# A nanobody against a Bacillaceae cytosolic protein

The surface this nanobody covers is made of two helical stretches and the loop that follows each. One side offers arginines and a phenylalanine, the other glutamates and a serine among aliphatic side chains. It belongs to a cytosolic protein from Bacillaceae, and the sequence here may be just one domain.

Target: MKTYYDVQKFFRRFGIITYIGNREAEIELSLIELQSLKQEGVISDEDYYQCLGVLSYEKEMAIEKRSGKQ

Starting nanobody: DVQLVESGGGVVQPGGSLRLSCVASGYTSGIRITGWYRQAPGKEREKVAHISVMDYTGYADSAKGRFTISRDESKNTVYLQMNSLRPEDTAAYYCRALDFGLRKGYWGQGTLVTVSS

Predicted complex (target, then binder):
Amino acid sequence: MKTYYDVQKFFRRFGIITYIGNREAEIELSLIELQSLKQEGVISDEDYYQCLGVLSYEKEMAIEKRSGKQ
Amino acid sequence: DVQLVESGGGVVQPGGSLRLSCVASGYTSGIRITGWYRQAPGKEREKVAHISVMDYTGYADSAKGRFTISRDESKNTVYLQMNSLRPEDTAAYYCRALDFGLRKGYWGQGTLVTVSS
């Protein structure tokens, strides 16, 4: 689990699609869906933290891009 | 809304088998994960098994090797095949369906399974 694409692929195992056409909104939806999967006990702690790490990084990068830091 | 109706519970002897059914009706297109939970008298409700719309499955340790979850898309039905039943499997069994688009979970009213001689 290394990329945002890997997280999207992981979600497809559950029929969960997070594509909206806006990367920041997709990251936020993905964080919400990840928490739901964890709360329902359908994913392991390892998968949870791997997905969380990728999404957290992507969120930081999206915030930096929006703020004009290049 | 979604309505879930469980059936197939009953009284069986140890070593016996039962197949539970959970039929979903209403606005079911958003359901992504369906599972079975159980609650024995005096105990907390616990997950038994789940299945996704992509046929990804998972089981509690107590169910592995004895129980099988499956689904029939055409009937909006999820099954729990329970084999090699033991007295400790005695519980009310509940179906739960998760709609991630609406962020809603639904519960059925339950079906009773009693394993006794």

All structures and outcomes below are computed predictions, and none has been checked by experiment. Numbering runs sequentially along each chain and follows no antibody scheme. Target residues are always labelled as such; all others are the binder's. Each design is built on, and compared with, the parent sequence, meaning the best one so far.

## CDR2 and the arginine-bearing helix

The first design is S52→E/Y56→W, in CDR2, the second binding loop. S52 hydrogen-bonds to the backbone of target R13 and rests against target F14, while Y56 lies against target R13. The predicted effect is strongly negative. No reliable binding arrangement emerges, possibly because the larger side chains crowd the helix.

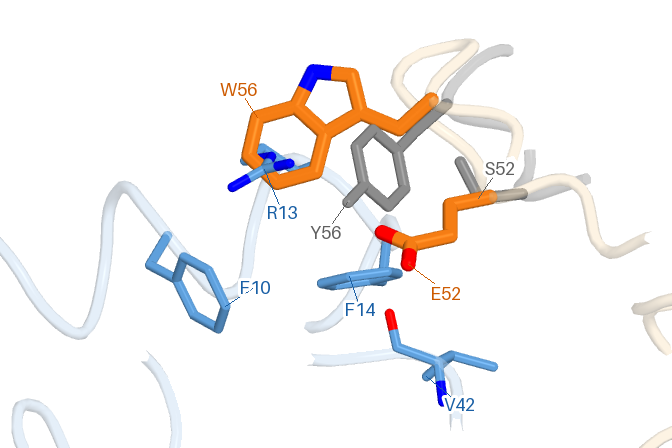
S52→E/Y56→W overlaid on the parent's pose near target R13 and F14, with old side chains gray, new ones orange and target residues blue. Dashes in these pictures mark polar contacts in a single prediction; a bond that most other predictions lack is treated as absent in the text.

Y56→R/F100→Q replaces the same tyrosine and a CDR3 ring that touches target I16, E33, S36 and L37. The pair is computed to be unfavorable. The binder's placement becomes uncertain; repulsion between the new arginine and target R13 may contribute.

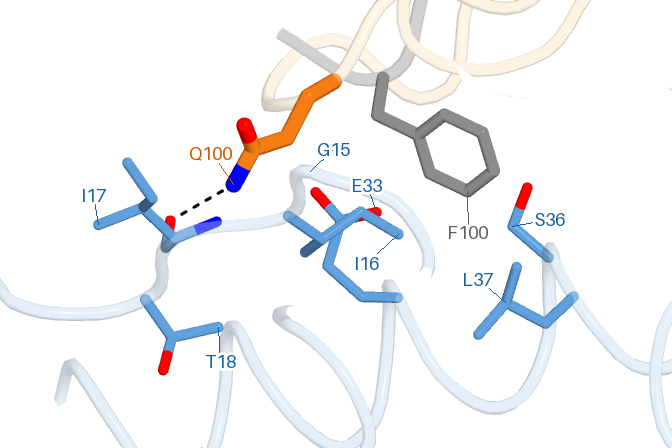
F100→Q with target I16, E33, S36 and L37.

In S52→N/V53→R, the serine bonded to target R13 changes along with a valine that only grazes target F14 and G15. The modelled interaction gets much weaker. There is no dependable pose to inspect, but asparagine may be too long to reproduce serine's backbone bond.

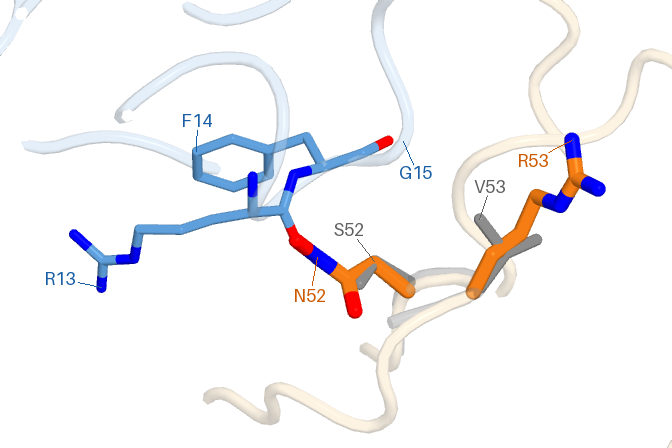
S52→N/V53→R beside target R13, F14 and G15.

## CDR1, CDR3 and the middle of the site

R32→L/L98→F alters a CDR1 arginine that contacts target G15 and bonds to its backbone, plus a CDR3 leucine resting on target E40. This is expected to enhance affinity greatly, and the design becomes the parent sequence. L32 now meets target I16, and F98 spans target S36 and E40. Elsewhere, framework K47 gains a hydrogen bond to the backbone of target E40, and R103 a salt bridge to target E33. A nonpolar partner for the isoleucine and a broader ring on the helix plausibly seat the binder better, though neither swap can be credited alone.

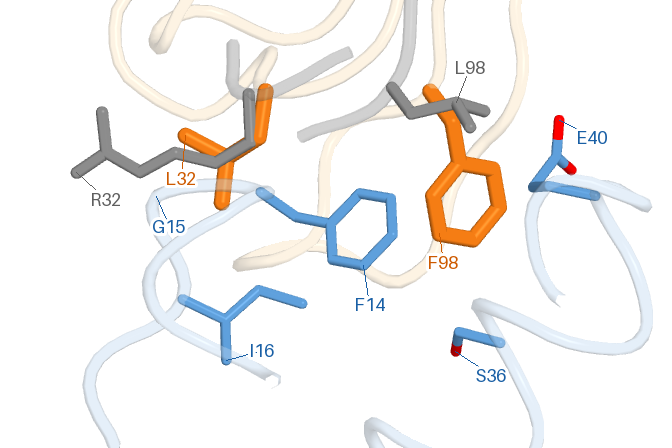
R32→L/L98→F with target G15, I16, S36 and E40.

Next comes I33→Y/R96→N. In CDR1, I33 sits against target F14 and V42; in CDR3, R96 forms a salt bridge with target E40. The swaps are predicted to be very harmful. The complex has no well-defined arrangement, perhaps because a charge pair disappears while a bulky ring enters a close-fitting hydrophobic spot.

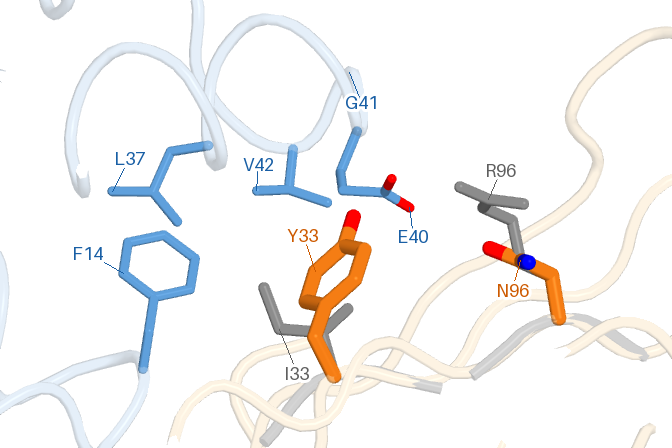
I33→Y/R96→N laid onto the parent's pose, with target F14, E40 and V42.

I33→W/H50→N changes both residues that lean on target V42, one in CDR1 and one in CDR2. The result is computed to be highly unfavorable, with no trustworthy pose. Since R96 is retained, an oversized tryptophan or the missing histidine contact is the likely cause.

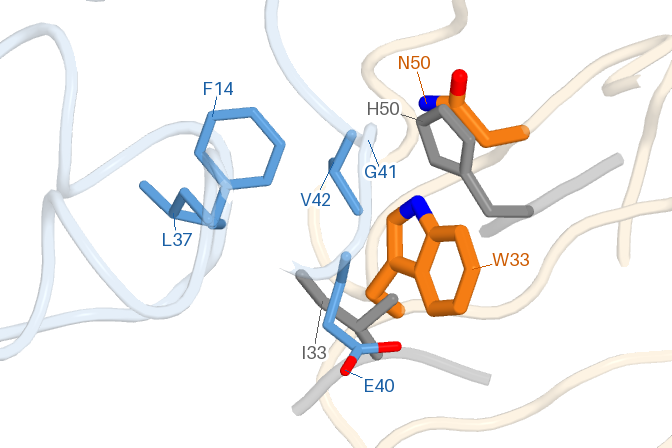
I33→W/H50→N near target F14, L37 and V42.

## CDR3 along the acidic helix

F98→T/R103→I removes the ring on target S36 and E40, and the arginine that touches target I32 and pairs with target E33. The modelled interaction weakens sharply. T98 contacts and hydrogen-bonds to target E40, but I103 hardly reaches the helix. The new bond apparently cannot repay the lost packing and salt bridge.

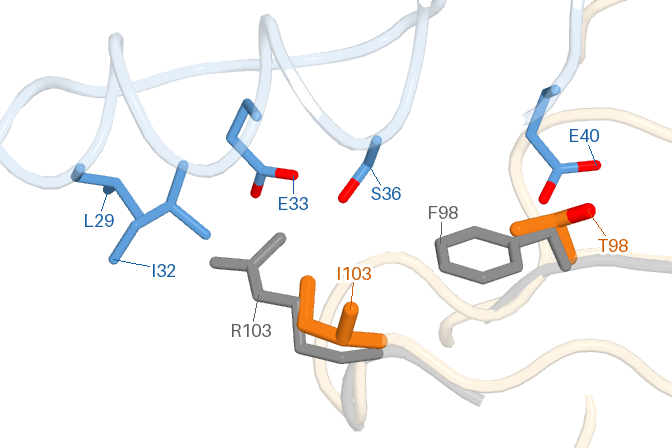
F98→T/R103→I with target I32, E33, S36 and E40.

With L32→E/R103→H, that arginine changes together with the leucine on target I16. A large reduction in affinity is expected. H103 keeps contact with target I32 and bonds to target S36, and F100 gains contact with target E33, but the salt bridge is gone and E32 only skims target F14 and G15. Both swaps make the binder less positive, which may suit this acidic helix poorly.

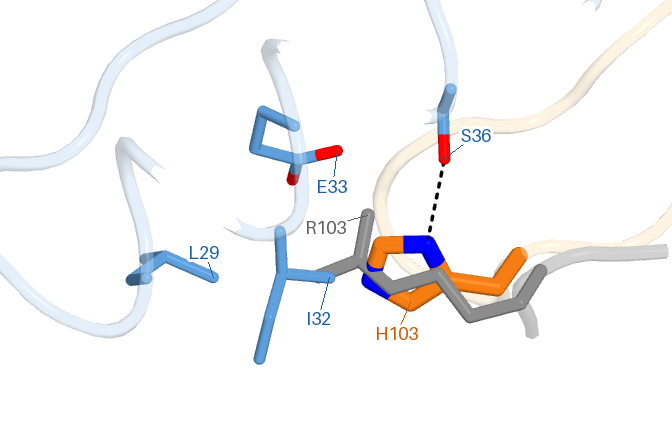
R103→H beside target I32, E33 and S36.

## The glycine-containing loops and their flanks

L32→A/S52→P exchanges the leucine touching target I16 and the serine bonded to target R13. The predicted effect is heavily negative. No convincing pose is found; alanine has little reach, and proline lacks the hydroxyl and could distort CDR2.

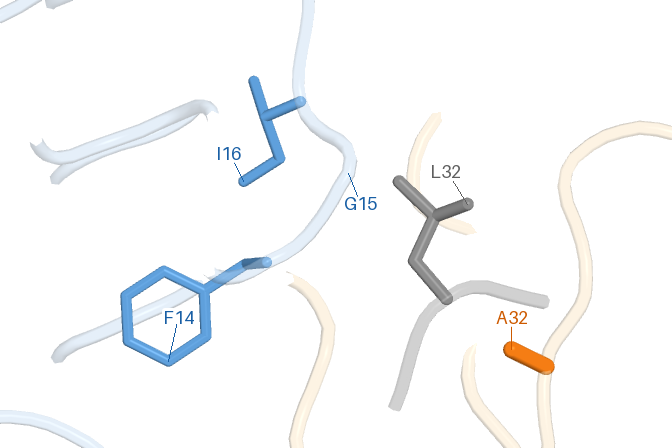
L32→A superimposed on the parent's pose, near target F14, G15 and I16.

M54→D/F98→L replaces a CDR2 methionine lying against target R13 and returns the ring on target S36 and E40 to leucine. This combination is predicted to be severely harmful. Its pose is unresolved, but any attraction between aspartate and target R13 seems insufficient to offset the smaller packing surfaces.

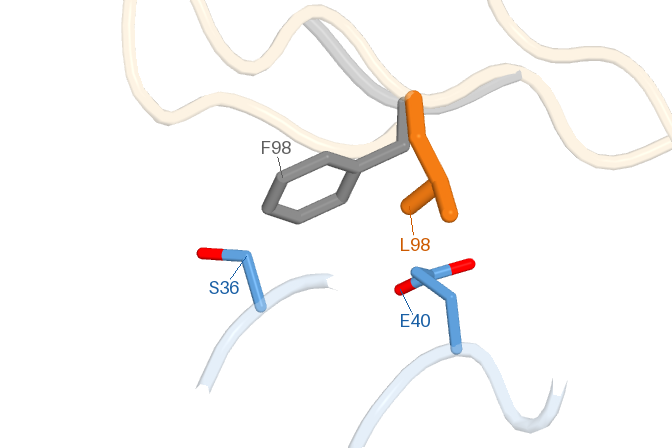
F98→L placed on the parent's pose, with target S36 and E40.

L32→V/F98→Y shortens the side chain on target I16 and adds a hydroxyl to the ring on target S36 and E40. The modelled interaction becomes far weaker. V32 merely brushes target F14, Y98 packs only against target E40, and K47 loses its bond to that residue's backbone. Valine, branched close to the main chain, may fit this position badly.

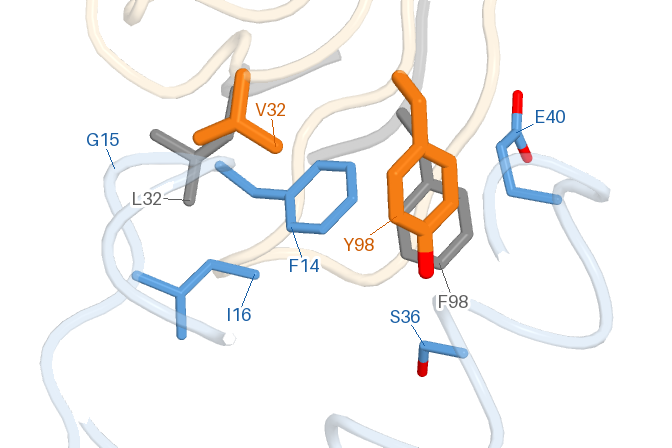
L32→V/F98→Y with target F14, I16, S36 and E40.

In L32→E/R96→E, glutamates replace the partners of target I16 and E40. The design is computed to be very unfavorable. It finds no settled placement, consistent with turning a salt bridge into a meeting of negative charges.

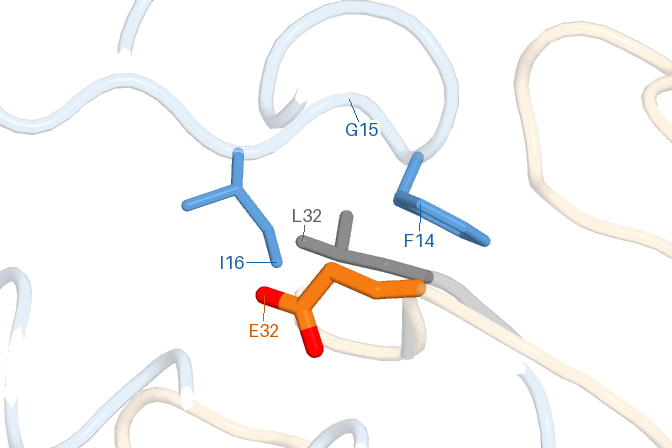
L32→E overlaid on the parent's pose beside target F14, G15 and I16.

I33→T/R96→V puts smaller residues at the contact with target F14 and V42 and at the salt bridge to target E40. These swaps are expected to reduce affinity substantially. The pose is uncertain, and losing both nonpolar surface and charge pairing is a reasonable explanation.

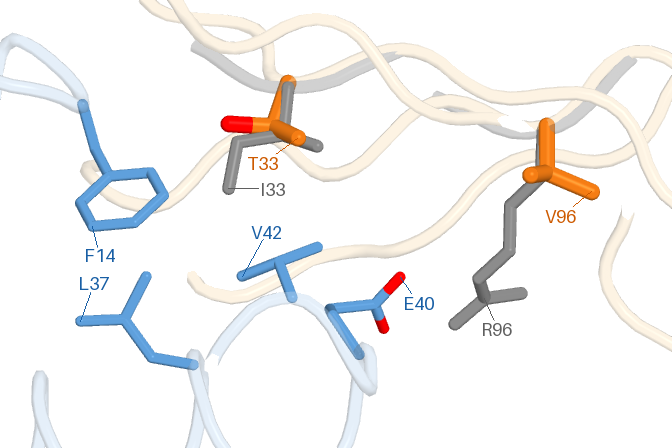
I33→T/R96→V laid onto the parent's pose, with target F14, E40 and V42.

L32→F/F98→Y places phenylalanine where leucine meets target I16, and tyrosine at the contact with target S36 and E40. The pair is predicted to be essentially harmless but brings no gain, so the parent sequence stays. F32 makes no lasting contact, while neighboring I31 takes up target I16. Y98 lies against target S36 and E40 and hydrogen-bonds to the serine. This design differs from L32→V/F98→Y only at position 32, which points to valine as the liability there.

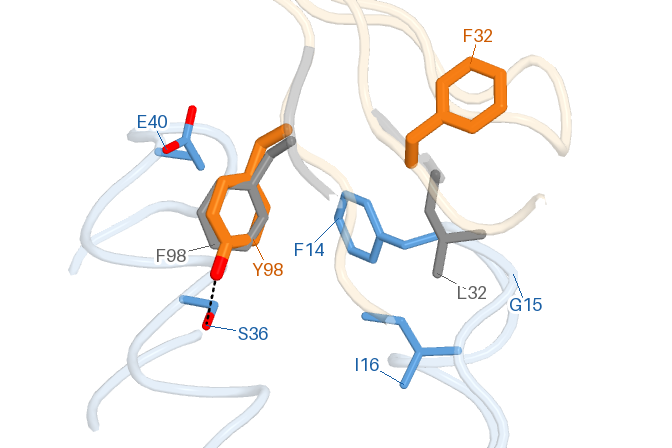
L32→F/F98→Y near target I16, S36 and E40.

## The tyrosine beside target R13

In the current parent sequence, S52 and Y56 each hydrogen-bond to target R13 and touch target F14. For S52→L/Y56→K, the predicted effect is strongly negative. No credible pose remains, perhaps because leucine cannot supply serine's bond and lysine brings positive charge toward an arginine.

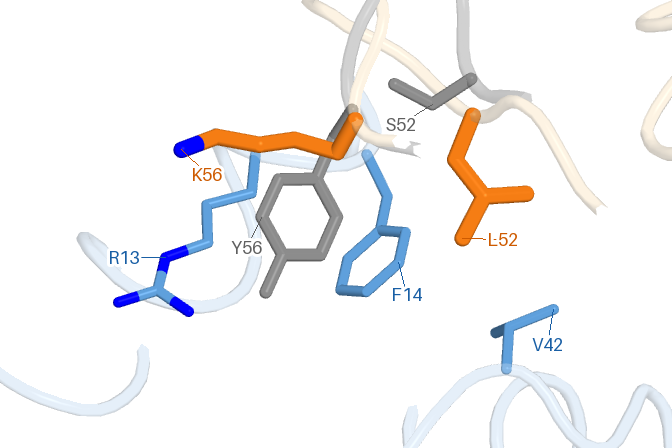
S52→L/Y56→K superimposed on the parent's pose, with target R13, F14 and V42.

M54→E/Y56→E makes two residues that pack against target R13 acidic. The modelled interaction gets much weaker, and its geometry is unclear. Complementary charge appears a poor substitute for methionine and an aromatic ring lying along the arginine.

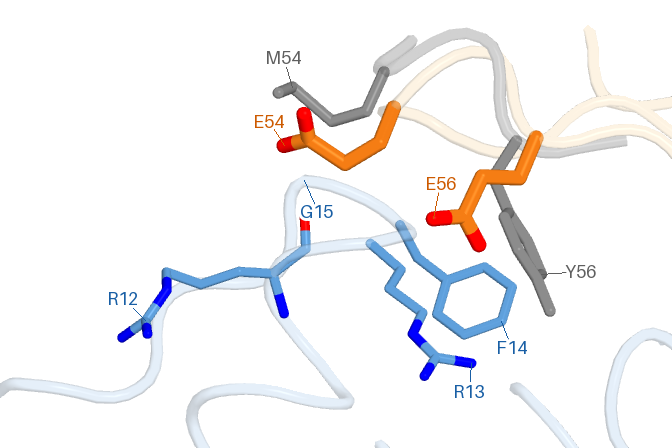
M54→E/Y56→E placed on the parent's pose near target R12, R13 and F14.

Y56→N/F100→L removes the ring on target R13 and F14 and the ring on target I16, S36 and L37. Together they are computed to be highly unfavorable. Without a reliable pose the cause is open, although asparagine would cover much less of the target than tyrosine.

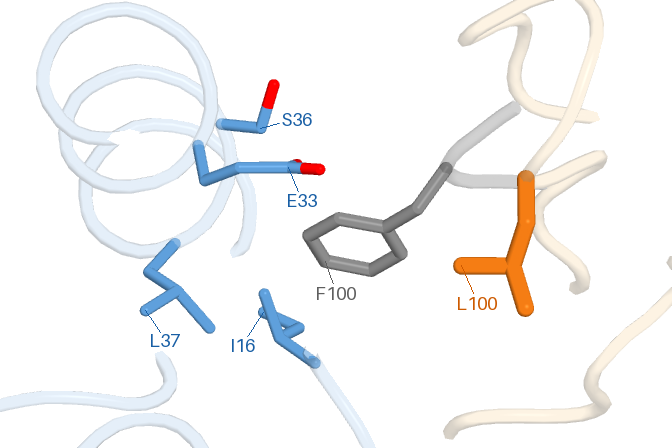
F100→L overlaid on the parent's pose, with target I16, S36 and L37.

## Around target F14 and I16

L32→N/F100→D puts polar side chains in place of the leucine on target I16 and the phenylalanine on target I16, S36 and L37. The pair is predicted to be helpful, and both swaps enter the parent sequence. N32 hydrogen-bonds to the backbone of target F14, while D100 touches target I16 and bonds to target S36.

There are costs: D100 sits near the like charge of target E33, K47 loses its bond to target E40, and the packing of F98 on target S36 and of R103 on target I32 lapses. The new hydrogen bonds may outweigh these losses, though their separate contributions are unknown. Since F100 can be replaced here, suspicion in its earlier pairings shifts toward the Y56 swaps.

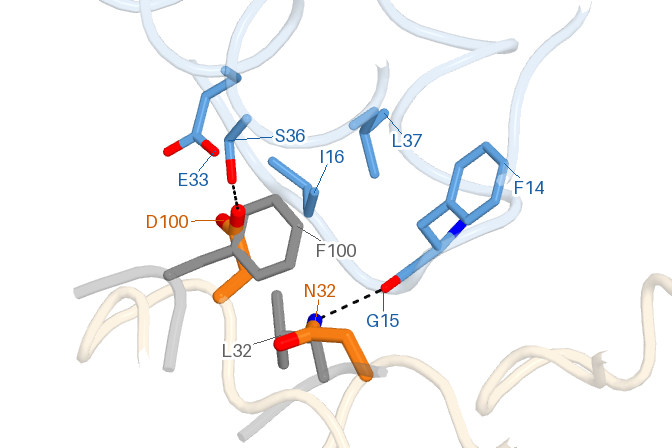
L32→N/F100→D with target F14, I16, E33 and S36.

N32→V/I33→L exchanges the asparagine bonded to target F14 and the isoleucine against target F14 and V42. It is expected to reduce affinity sharply. L33 keeps both contacts and adds target E40, and F98 regains target S36, but V32 scarcely meets target F14. The lost backbone bond is a likely cause, in keeping with valine's earlier showing, though leucine may also contribute.

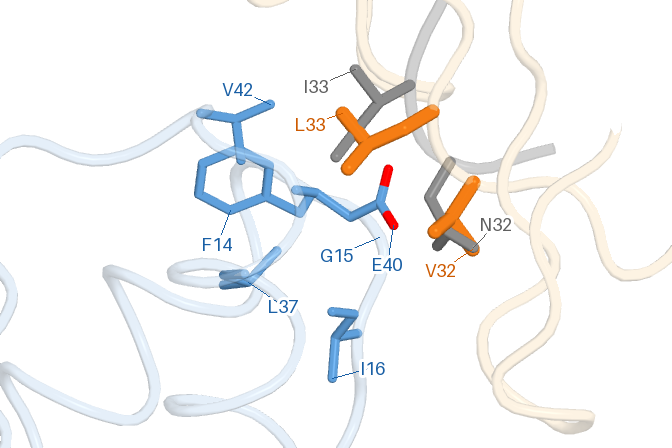
N32→V/I33→L beside target F14, E40 and V42.

## The whole interface

The best design carries R32→N/L98→F/F100→D relative to the start, and its modelled interaction is far stronger.

Final nanobody: DVQLVESGGGVVQPGGSLRLSCVASGYTSGINITGWYRQAPGKEREKVAHISVMDYTGYADSAKGRFTISRDESKNTVYLQMNSLRPEDTAAYYCRAFDDGLRKGYWGQGTLVTVSS

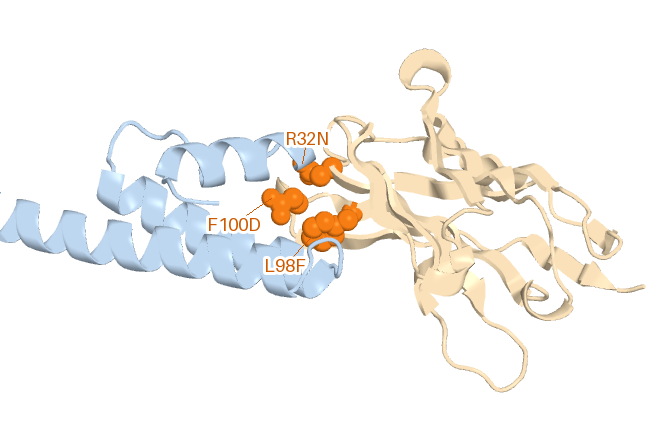
The final complex, with the target pale blue, the binder pale orange and side chains that differ from the start as orange spheres.

The predictions favor a binder that covers target F14 and V42 with a medium-sized hydrophobic residue, I33, supported by H50. At target R13 they favor a small hydrogen-bonding S52, with M54 and Y56 for packing. Along the acidic helix, they favor R96 and R103 paired with target E40 and E33, respectively, and an aromatic ring at position 98. Positions 32 and 100 accept more varied chemistry and do best as N32 and D100 together, bonding to the backbone of target F14 and to target S36.

The predictions disfavor designs with valine or glutamate at 32, large rings at 33, a replacement for S52 or Y56, acids at 54, or the loss of either salt-bridging arginine. Because every design changes two residues at once, these preferences are firmer for the combinations than for any single swap.